Biochemist: The target is a DUF3168 domain-containing protein: MFEITTDYFAAQNPLKQALEQVPGIKRVYLSDELANVKEDVQTTPSIHLMYYGDNLPESKNAGHLMQLTQTWIVVLVVRKQDTNAGEHITNIIRAMAGKVLNGTGPWLRVNTPAKPQFTKGHAYYPLAFTCQMRLKGAL

The starting minibinder is: SDPNLEALRSMQRLGAKIAKKVRNGEKVTPFEYAMYKILFQFVLSRHGTVPDDLQELMAELDRRFQ

In silico complex, binder last:
Amino acid sequence: MFEITTDYFAAQNPLKQALEQVPGIKRVYLSDELANVKEDVQTTPSIHLMYYGDNLPESKNAGHLMQLTQTWIVVLVVRKQDTNAGEHITNIIRAMAGKVLNGTGPWLRVNTPAKPQFTKGHAYYPLAFTCQMRLKGAL
Amino acid sequence: SDPNLEALRSMQRLGAKIAKKVRNGEKVTPFEYAMYKILFQFVLSRHGTVPDDLQELMAELDRRFQ
């Protein structure tokens, strides 16, 4: 089980590194890059990785070793003419669902409330994955 | 800062960039629209609501990109 010590978003970099190894994926963008990405220079196929939120269980532990789940958003971006979009989606799911990735996981695919978006040049496929984690108490 | 609000903060940061472009008469890109709309749907599902200024921006972008 992944342990959070100081950075609540510590799973971000291990997850980014694992997603960079997914066949066909050229780049993984983080949420702090989002406002700076320019579509005409965007690398594709690519992933935008973003934190969605957490869910806390009812507190049944002593309180200093809290279990929680975090959900992370994975948006696949491909050019609209890319006939391999379905393969890229499958590769991401195969790489993440039920897997332990650089100490994070196992990851569970969950329903996304967001629909795919299609522009003239690109297609955007939102996915979501959740992982149980432990917040290590300081006391 | 509340980590439960991080998706909202990401949407607010992108939204601020887009709103500045609108004020300055700059083009809003299809990428900015698509990602803003995806984040809007996630935030709405998570929190049950979206702040009024972000809702107004979503409606404006939907009109522009029809």
């Amino acid at each position: 089980m992944f342990e959070i010590t100081t950075d609540y978003f510590a799973a971000q970099n291990p997850l980014k590194q694992a997603l960079e190894q997914v066949p066909g994926i050229k780049r993984v963008y983080l949420s702090d890059e989002l406002a700076n990405v320019k579509e005409d220079v965007q690398t594709t196929p690519s992933i935008h990785l973003m934190y969605y939120g957490d869910n806390l269980p009812e507190s049944k532990n002593a309180g200093h070793l809290m279990q929680l789940t975090q959900t992370w958003i994975v948006v696949l971006v491909v050019r609209k003419q890319d006939t391999n979009a379905g393969e890229h989606i499958t590769n991401i799911i195969r790489a993440m669902a039920g897997k332990v990735l650089n100490g994070t996981g196992p990851w569970l695919r969950v329903n996304t409330p967001a629909k795919p978006q299609f522009t003239k040049g690109h297609a955007y496929y939102p996915l979501a994955f959740t992982c149980q984690m432990r917040l290590k108490g300081a006391l | 800062s509340d980590p439960n609000l991080e998706a909202l903060r990401s949407m607010q940061r992108l939204g601020a960039k887009i709103a500045k472009k609108v004020r300055n008469g700059e083009k809003v890109t299809p990428f900015e629209y698509a990602m803003y709309k995806i984040l809007f749907q996630f935030v709405l599902s998570r929190h049950g609501t979206v702040p009024d200024d972000l809702q107004e921006l979503m409606a404006e972008l939907d009109r522009r990109f029809q």

Structural biologist: All the structures and binding outcomes we discuss are computed predictions, not measurements.

Biochemist: Does A34->L, in the binder's second helix, strengthen binding?

Structural biologist: No, predicted binding gets far weaker. The alanine rests against target Q117 and Y124, whereas the leucine variant cannot be placed reliably. The site may lack room for it. The starting design remains the current lead.

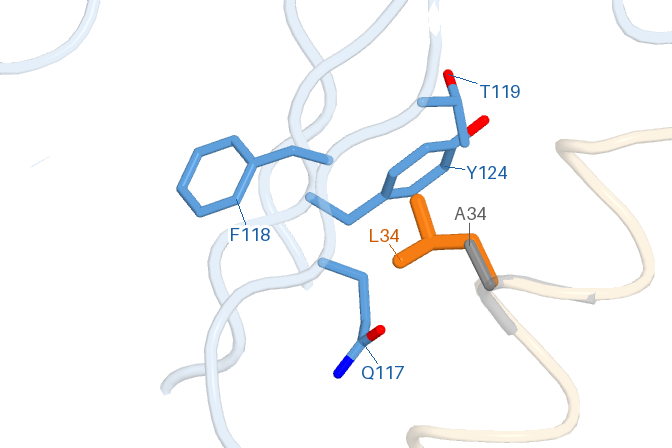
A34->L overlaid on the earlier pose, with the old side chain gray, the new one orange, and target Q117, F118, T119 and Y124 blue. Only one of the repeated predictions is pictured each time, with dashes for its possible hydrogen bonds; the description keeps to bonds found in a majority of the models.

Biochemist: How should A34->R rank against the current lead?

Structural biologist: Far below it in the predictions, again without a dependable binding arrangement. Both a greasy and a charged replacement fare badly, which suggests that size is the problem beside target Y124. Alanine stays.

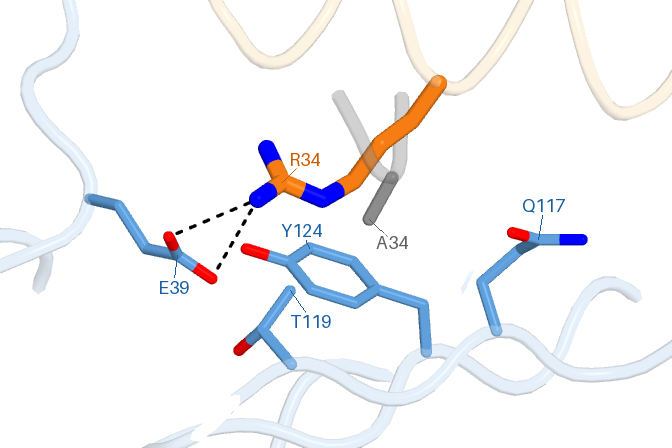
A34->R with target E39, Q117, T119 and Y124.

Biochemist: Does F42->W, further along that helix, leave binding unchanged?

Structural biologist: No, computed binding drops sharply. Phenylalanine lies among target Y52, I73, T112, P113, A114 and P126. Tryptophan trades P126 for A128 and hydrogen-bonds to T112, but its backbone no longer bonds to Y52. Binder K17 also loses its hydrogen bond to target A35, and binder L39 leaves target M50. The larger ring may push the binder out of position, and it is not kept.

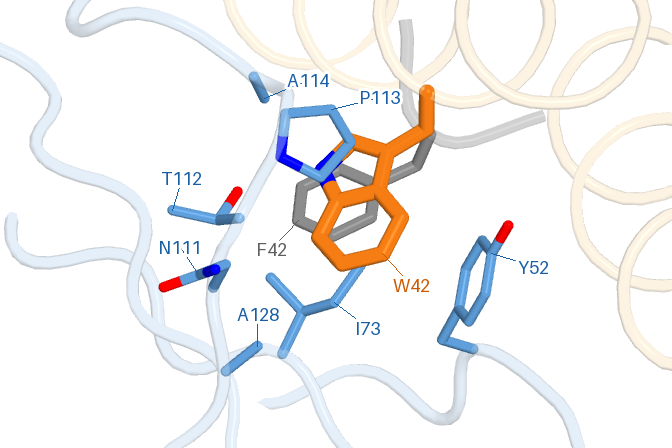
F42->W with target Y52, I73, T112, P113, A114 and A128.

Biochemist: Does S10->V, in the first helix, weaken or strengthen binding?

Structural biologist: It strengthens predicted binding, and this variant becomes the current lead. Serine only grazes target S31, while valine settles against it. Binder N4 also gains hydrogen bonds to the backbone and side chain of target D54. Valine's extra nonpolar bulk plausibly fills a gap, though those distant bonds may contribute.

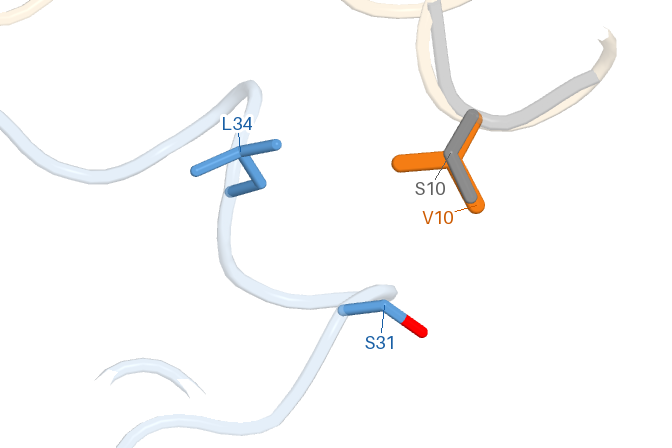
S10->V with target S31 and L34.

Biochemist: Is binding lost with S45->R, in the second helix?

Structural biologist: No, it's predicted to be preserved. Both side chains lean on target P113, and arginine finds no partner for its charge. The current lead keeps serine.

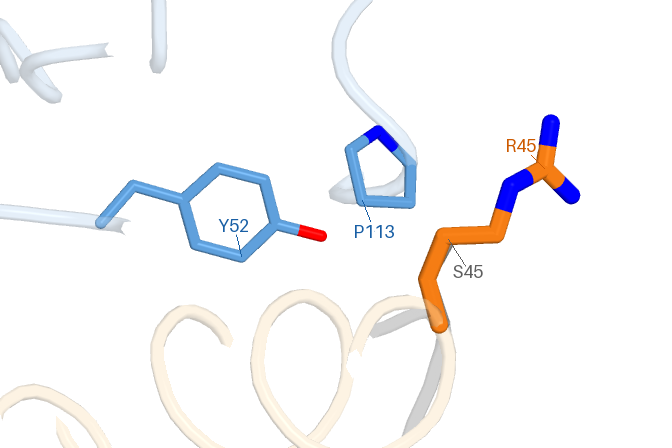
S45->R with target Y52 and P113.

Biochemist: Does the neighbouring edit R46->M strengthen binding?

Structural biologist: No, modelled binding gets weaker, so arginine stays. It lies along target Y52 and G53, bonds to Y52 through its own backbone, and hydrogen-bonds to the backbone of target D54. Methionine retains only the packing against Y52, suggesting that length without a polar tip is insufficient.

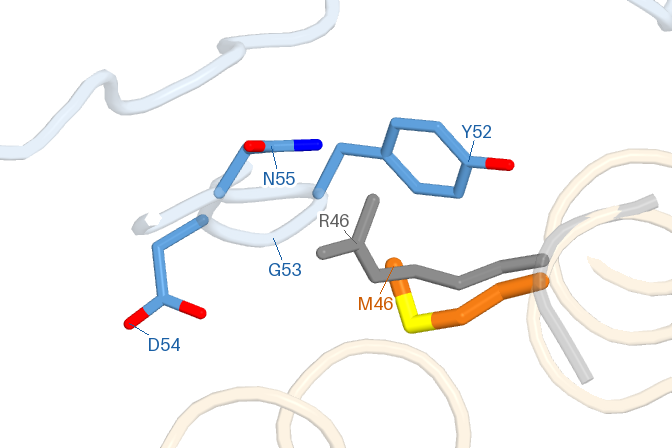
R46->M with target Y52, G53, D54 and N55.

Biochemist: Where does F42->M rank against the current lead?

Structural biologist: Above it in predicted binding. Methionine keeps target Y52 and I73 and reaches M50, giving up T112, P113, A114, P126 and the backbone bond to Y52. Binder S45 gains a hydrogen bond to that tyrosine, while binder N4, A7 and P30 each shed an interaction. A flexible nonpolar chain may fit these target strands better than a rigid ring. The current lead now carries V10 and M42.

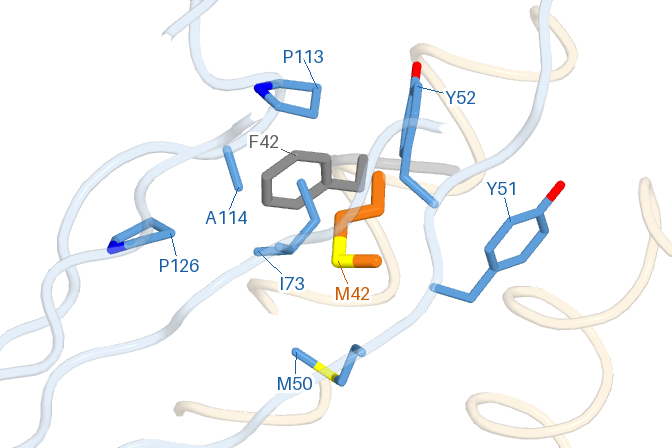
F42->M with target M50, Y52, I73, P113, A114 and P126.

Biochemist: Does S45->A leave binding unchanged?

Structural biologist: Yes, the prediction is essentially unchanged. Alanine cannot make serine's hydrogen bond to target Y52 and only brushes Y52 and P113, so that bond seems dispensable. The edit is not carried forward.

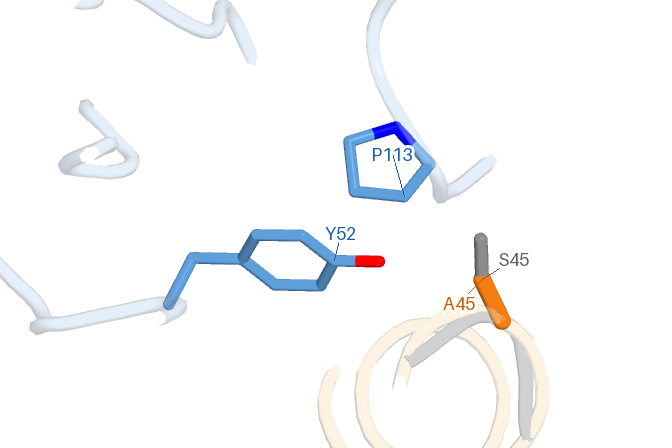
S45->A with target Y52 and P113.

Biochemist: Does M35->F, in the second helix, weaken or strengthen binding?

Structural biologist: Neither; computed binding is steady. Methionine occupies a largely nonpolar patch formed by target L34, H48, M50, V75 and Y124. Phenylalanine keeps these and adds V77, but binder F31 loses touch with target Y124, perhaps cancelling any benefit. Methionine stays.

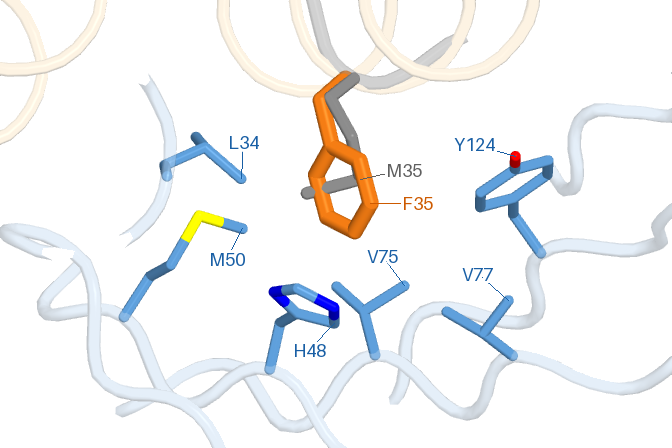
M35->F with target L34, H48, M50, V75, V77 and Y124.

Biochemist: Is binding lost with P3->E, at the start of the first helix?

Structural biologist: No, it's expected to hold. Proline sits against target Y8 and F9, whereas glutamate hardly reaches F9. Binder L5 takes over from binder E6 against that ring, so this end appears adaptable. The current lead is unchanged.

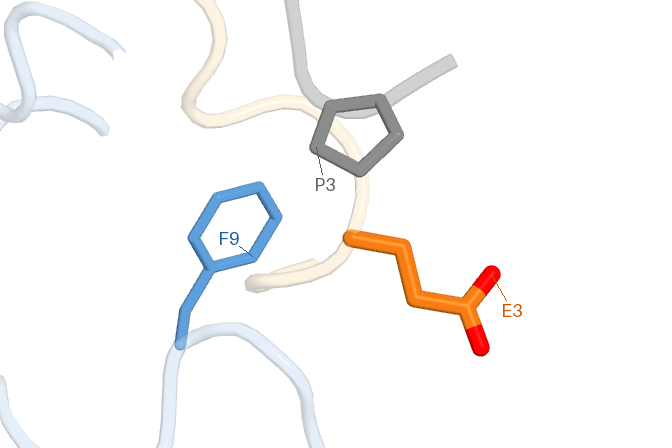
P3->E with target F9, the earlier binder overlaid on the new pose.

Biochemist: Does E6->W, a turn further on, strengthen binding?

Structural biologist: No, predicted binding weakens, and glutamate stays. Tryptophan meets target F9 and Y51 as glutamate does, and even adds a hydrogen bond to target S31. The contacts don't explain this decline.

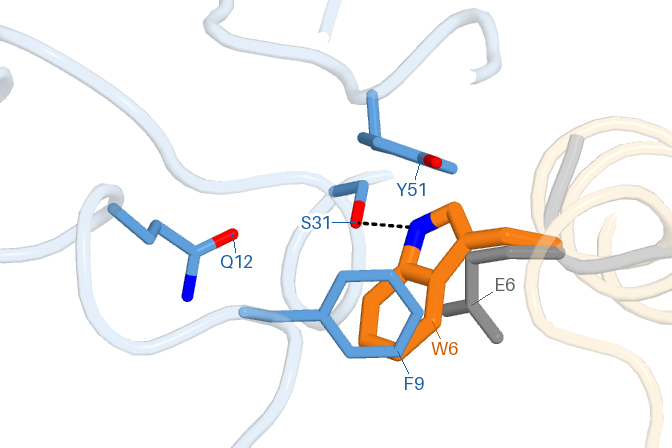
E6->W with target F9, Q12, S31 and Y51.

Biochemist: How does L39->K, in the second helix, compare with the current lead?

Structural biologist: It ranks lower in the predictions. Leucine contacts target M50. Lysine reaches both M50 and L34, but binder V10 and L14 come away from target S31 and L34, respectively. A charge in this greasy area probably disturbs the first helix's packing. Leucine is retained.

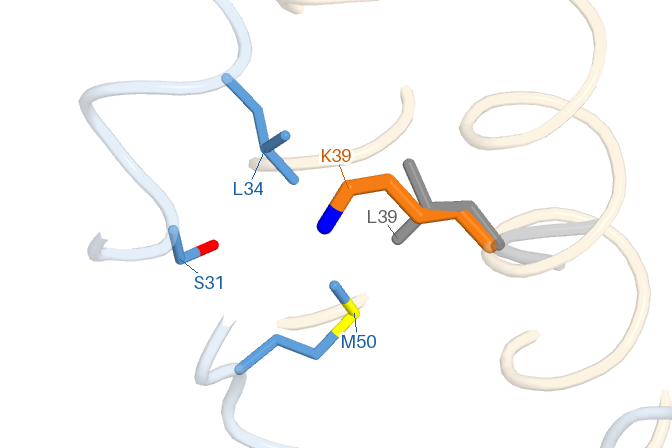
L39->K with target S31, L34 and M50.

Biochemist: Does M35->V leave binding unchanged?

Structural biologist: No, modelled binding goes down. Valine keeps target L34 and Y124 but misses H48, M50 and V75, and binder L14 and F31 both lose target L34. Since phenylalanine is tolerated here, the position seems to need reach as well as nonpolar character. Methionine remains.

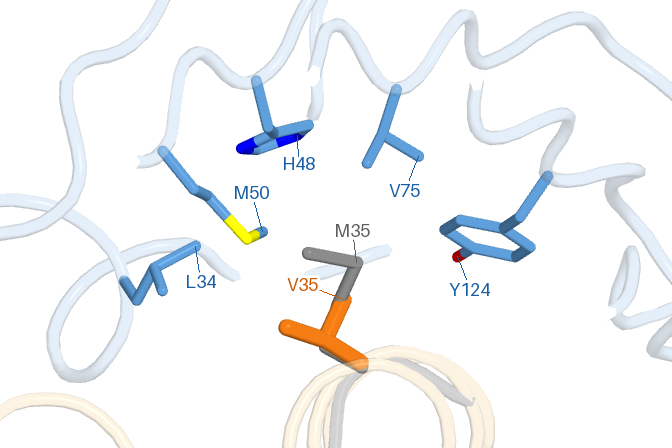
M35->V with target L34, H48, M50, V75 and Y124.

Biochemist: Does I38->Y, midway along the second helix, weaken or strengthen binding?

Structural biologist: It greatly weakens predicted binding. Isoleucine fits against target V75 and Q117. Tyrosine keeps V75, leaves Q117 and extends to I73, A114 and P126, while binder L14 picks up target A35. The added contacts don't account for the drop, though a bulky ring with a hydroxyl may be hard to bury here. Isoleucine stays.

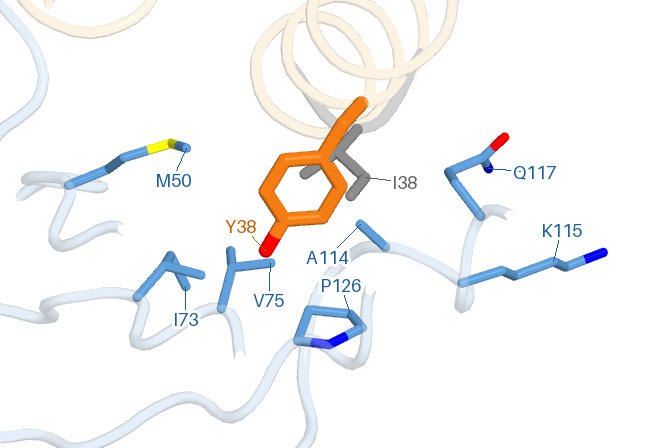
I38->Y with target I73, V75, A114, Q117 and P126.

Biochemist: Is binding lost with R46->K?

Structural biologist: No, it's preserved in the prediction. In the current lead, arginine also forms a salt bridge with target D54. Lysine loses that bridge and the packing against G53 and D54, but keeps the interactions with target Y52 and the hydrogen bond to D54's backbone. The bridge therefore looks optional, although arginine is retained.

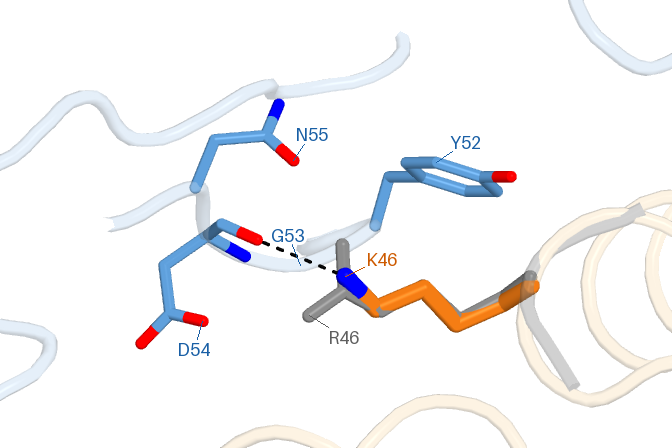
R46->K with target Y52, G53, D54 and N55.

Biochemist: Does K37->R, also in the second helix, strengthen binding?

Structural biologist: No, computed binding stays about the same. Both long, positive side chains lie against target Q117, and arginine adds nothing new. This step leaves the current lead as it is.

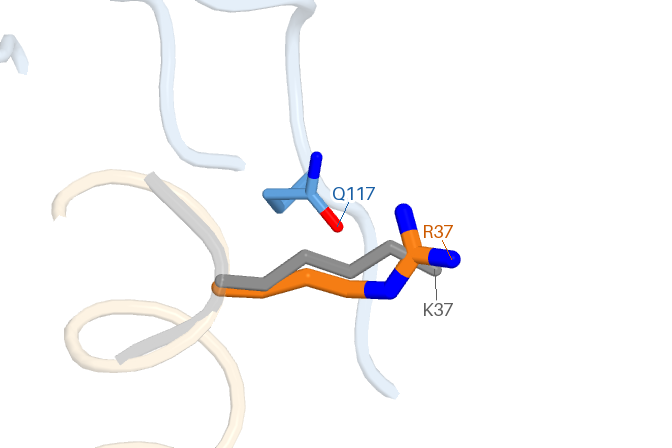
K37->R with target Q117.

Biochemist: How should R46->S rank against the current lead?

Structural biologist: Below it in predicted binding, so it is not kept. Serine preserves the packing and backbone bond with target Y52 but loses G53 and every interaction with D54. Taken with methionine and lysine, this suggests the position needs a hydrogen-bond donor long enough to reach D54's backbone.

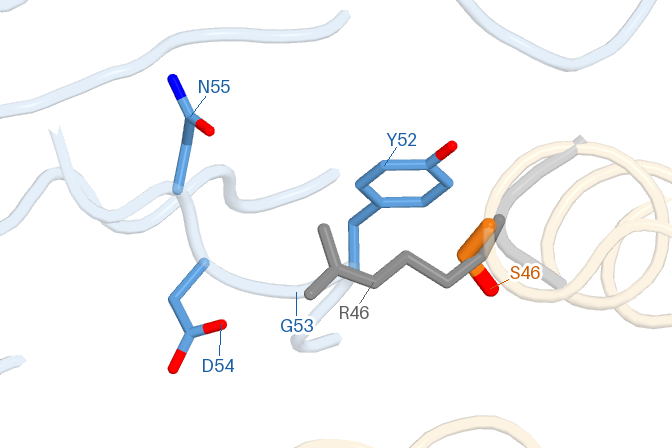
R46->S with target Y52, G53, D54 and N55.

Biochemist: Which design ranks best overall?

Structural biologist: The one carrying S10->V and F42->M, which has a confidently modelled interface and is predicted to bind far better than the start: SDPNLEALRVMQRLGAKIAKKVRNGEKVTPFEYAMYKILFQMVLSRHGTVPDDLQELMAELDRRFQ

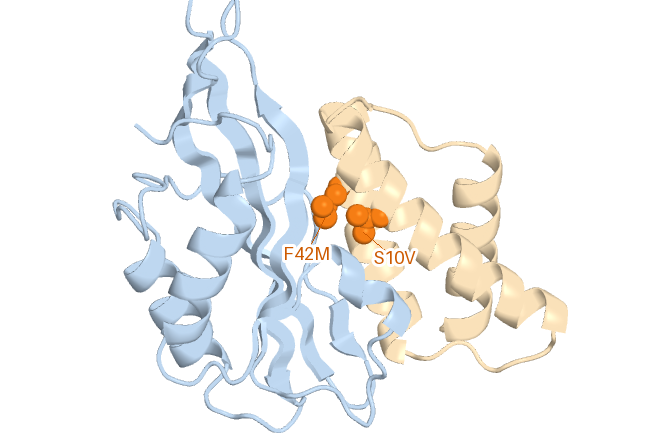
The final complex, with the target pale blue, the binder pale orange, and the side chains from S10->V and F42->M as orange spheres.

Biochemist: What does this target want from a binder?

Structural biologist: The predictions favor a nonpolar helix face fitted closely to the target's strands around M50, Y52, I73, V75 and Y124. On the binder, that means a tiny alanine at 34, methionine or phenylalanine at 35, isoleucine at 38, leucine at 39 and flexible methionine at 42. They also favor valine at 10 against target S31, and arginine or lysine at 46 to reach the backbone of target D54. Binder L14, K17, F31 and Q41 make contacts too, but no step tests them, while positions 3, 37 and 45 tolerate the replacements tried.

The predictions argue against bulk at binder position 34, tyrosine at 38, tryptophan at 6 or 42, lysine at 39, a short side chain at 35, and a short or nonpolar one at 46. Overall, they favor side chains of suitable size and polarity over those that simply touch more of the target.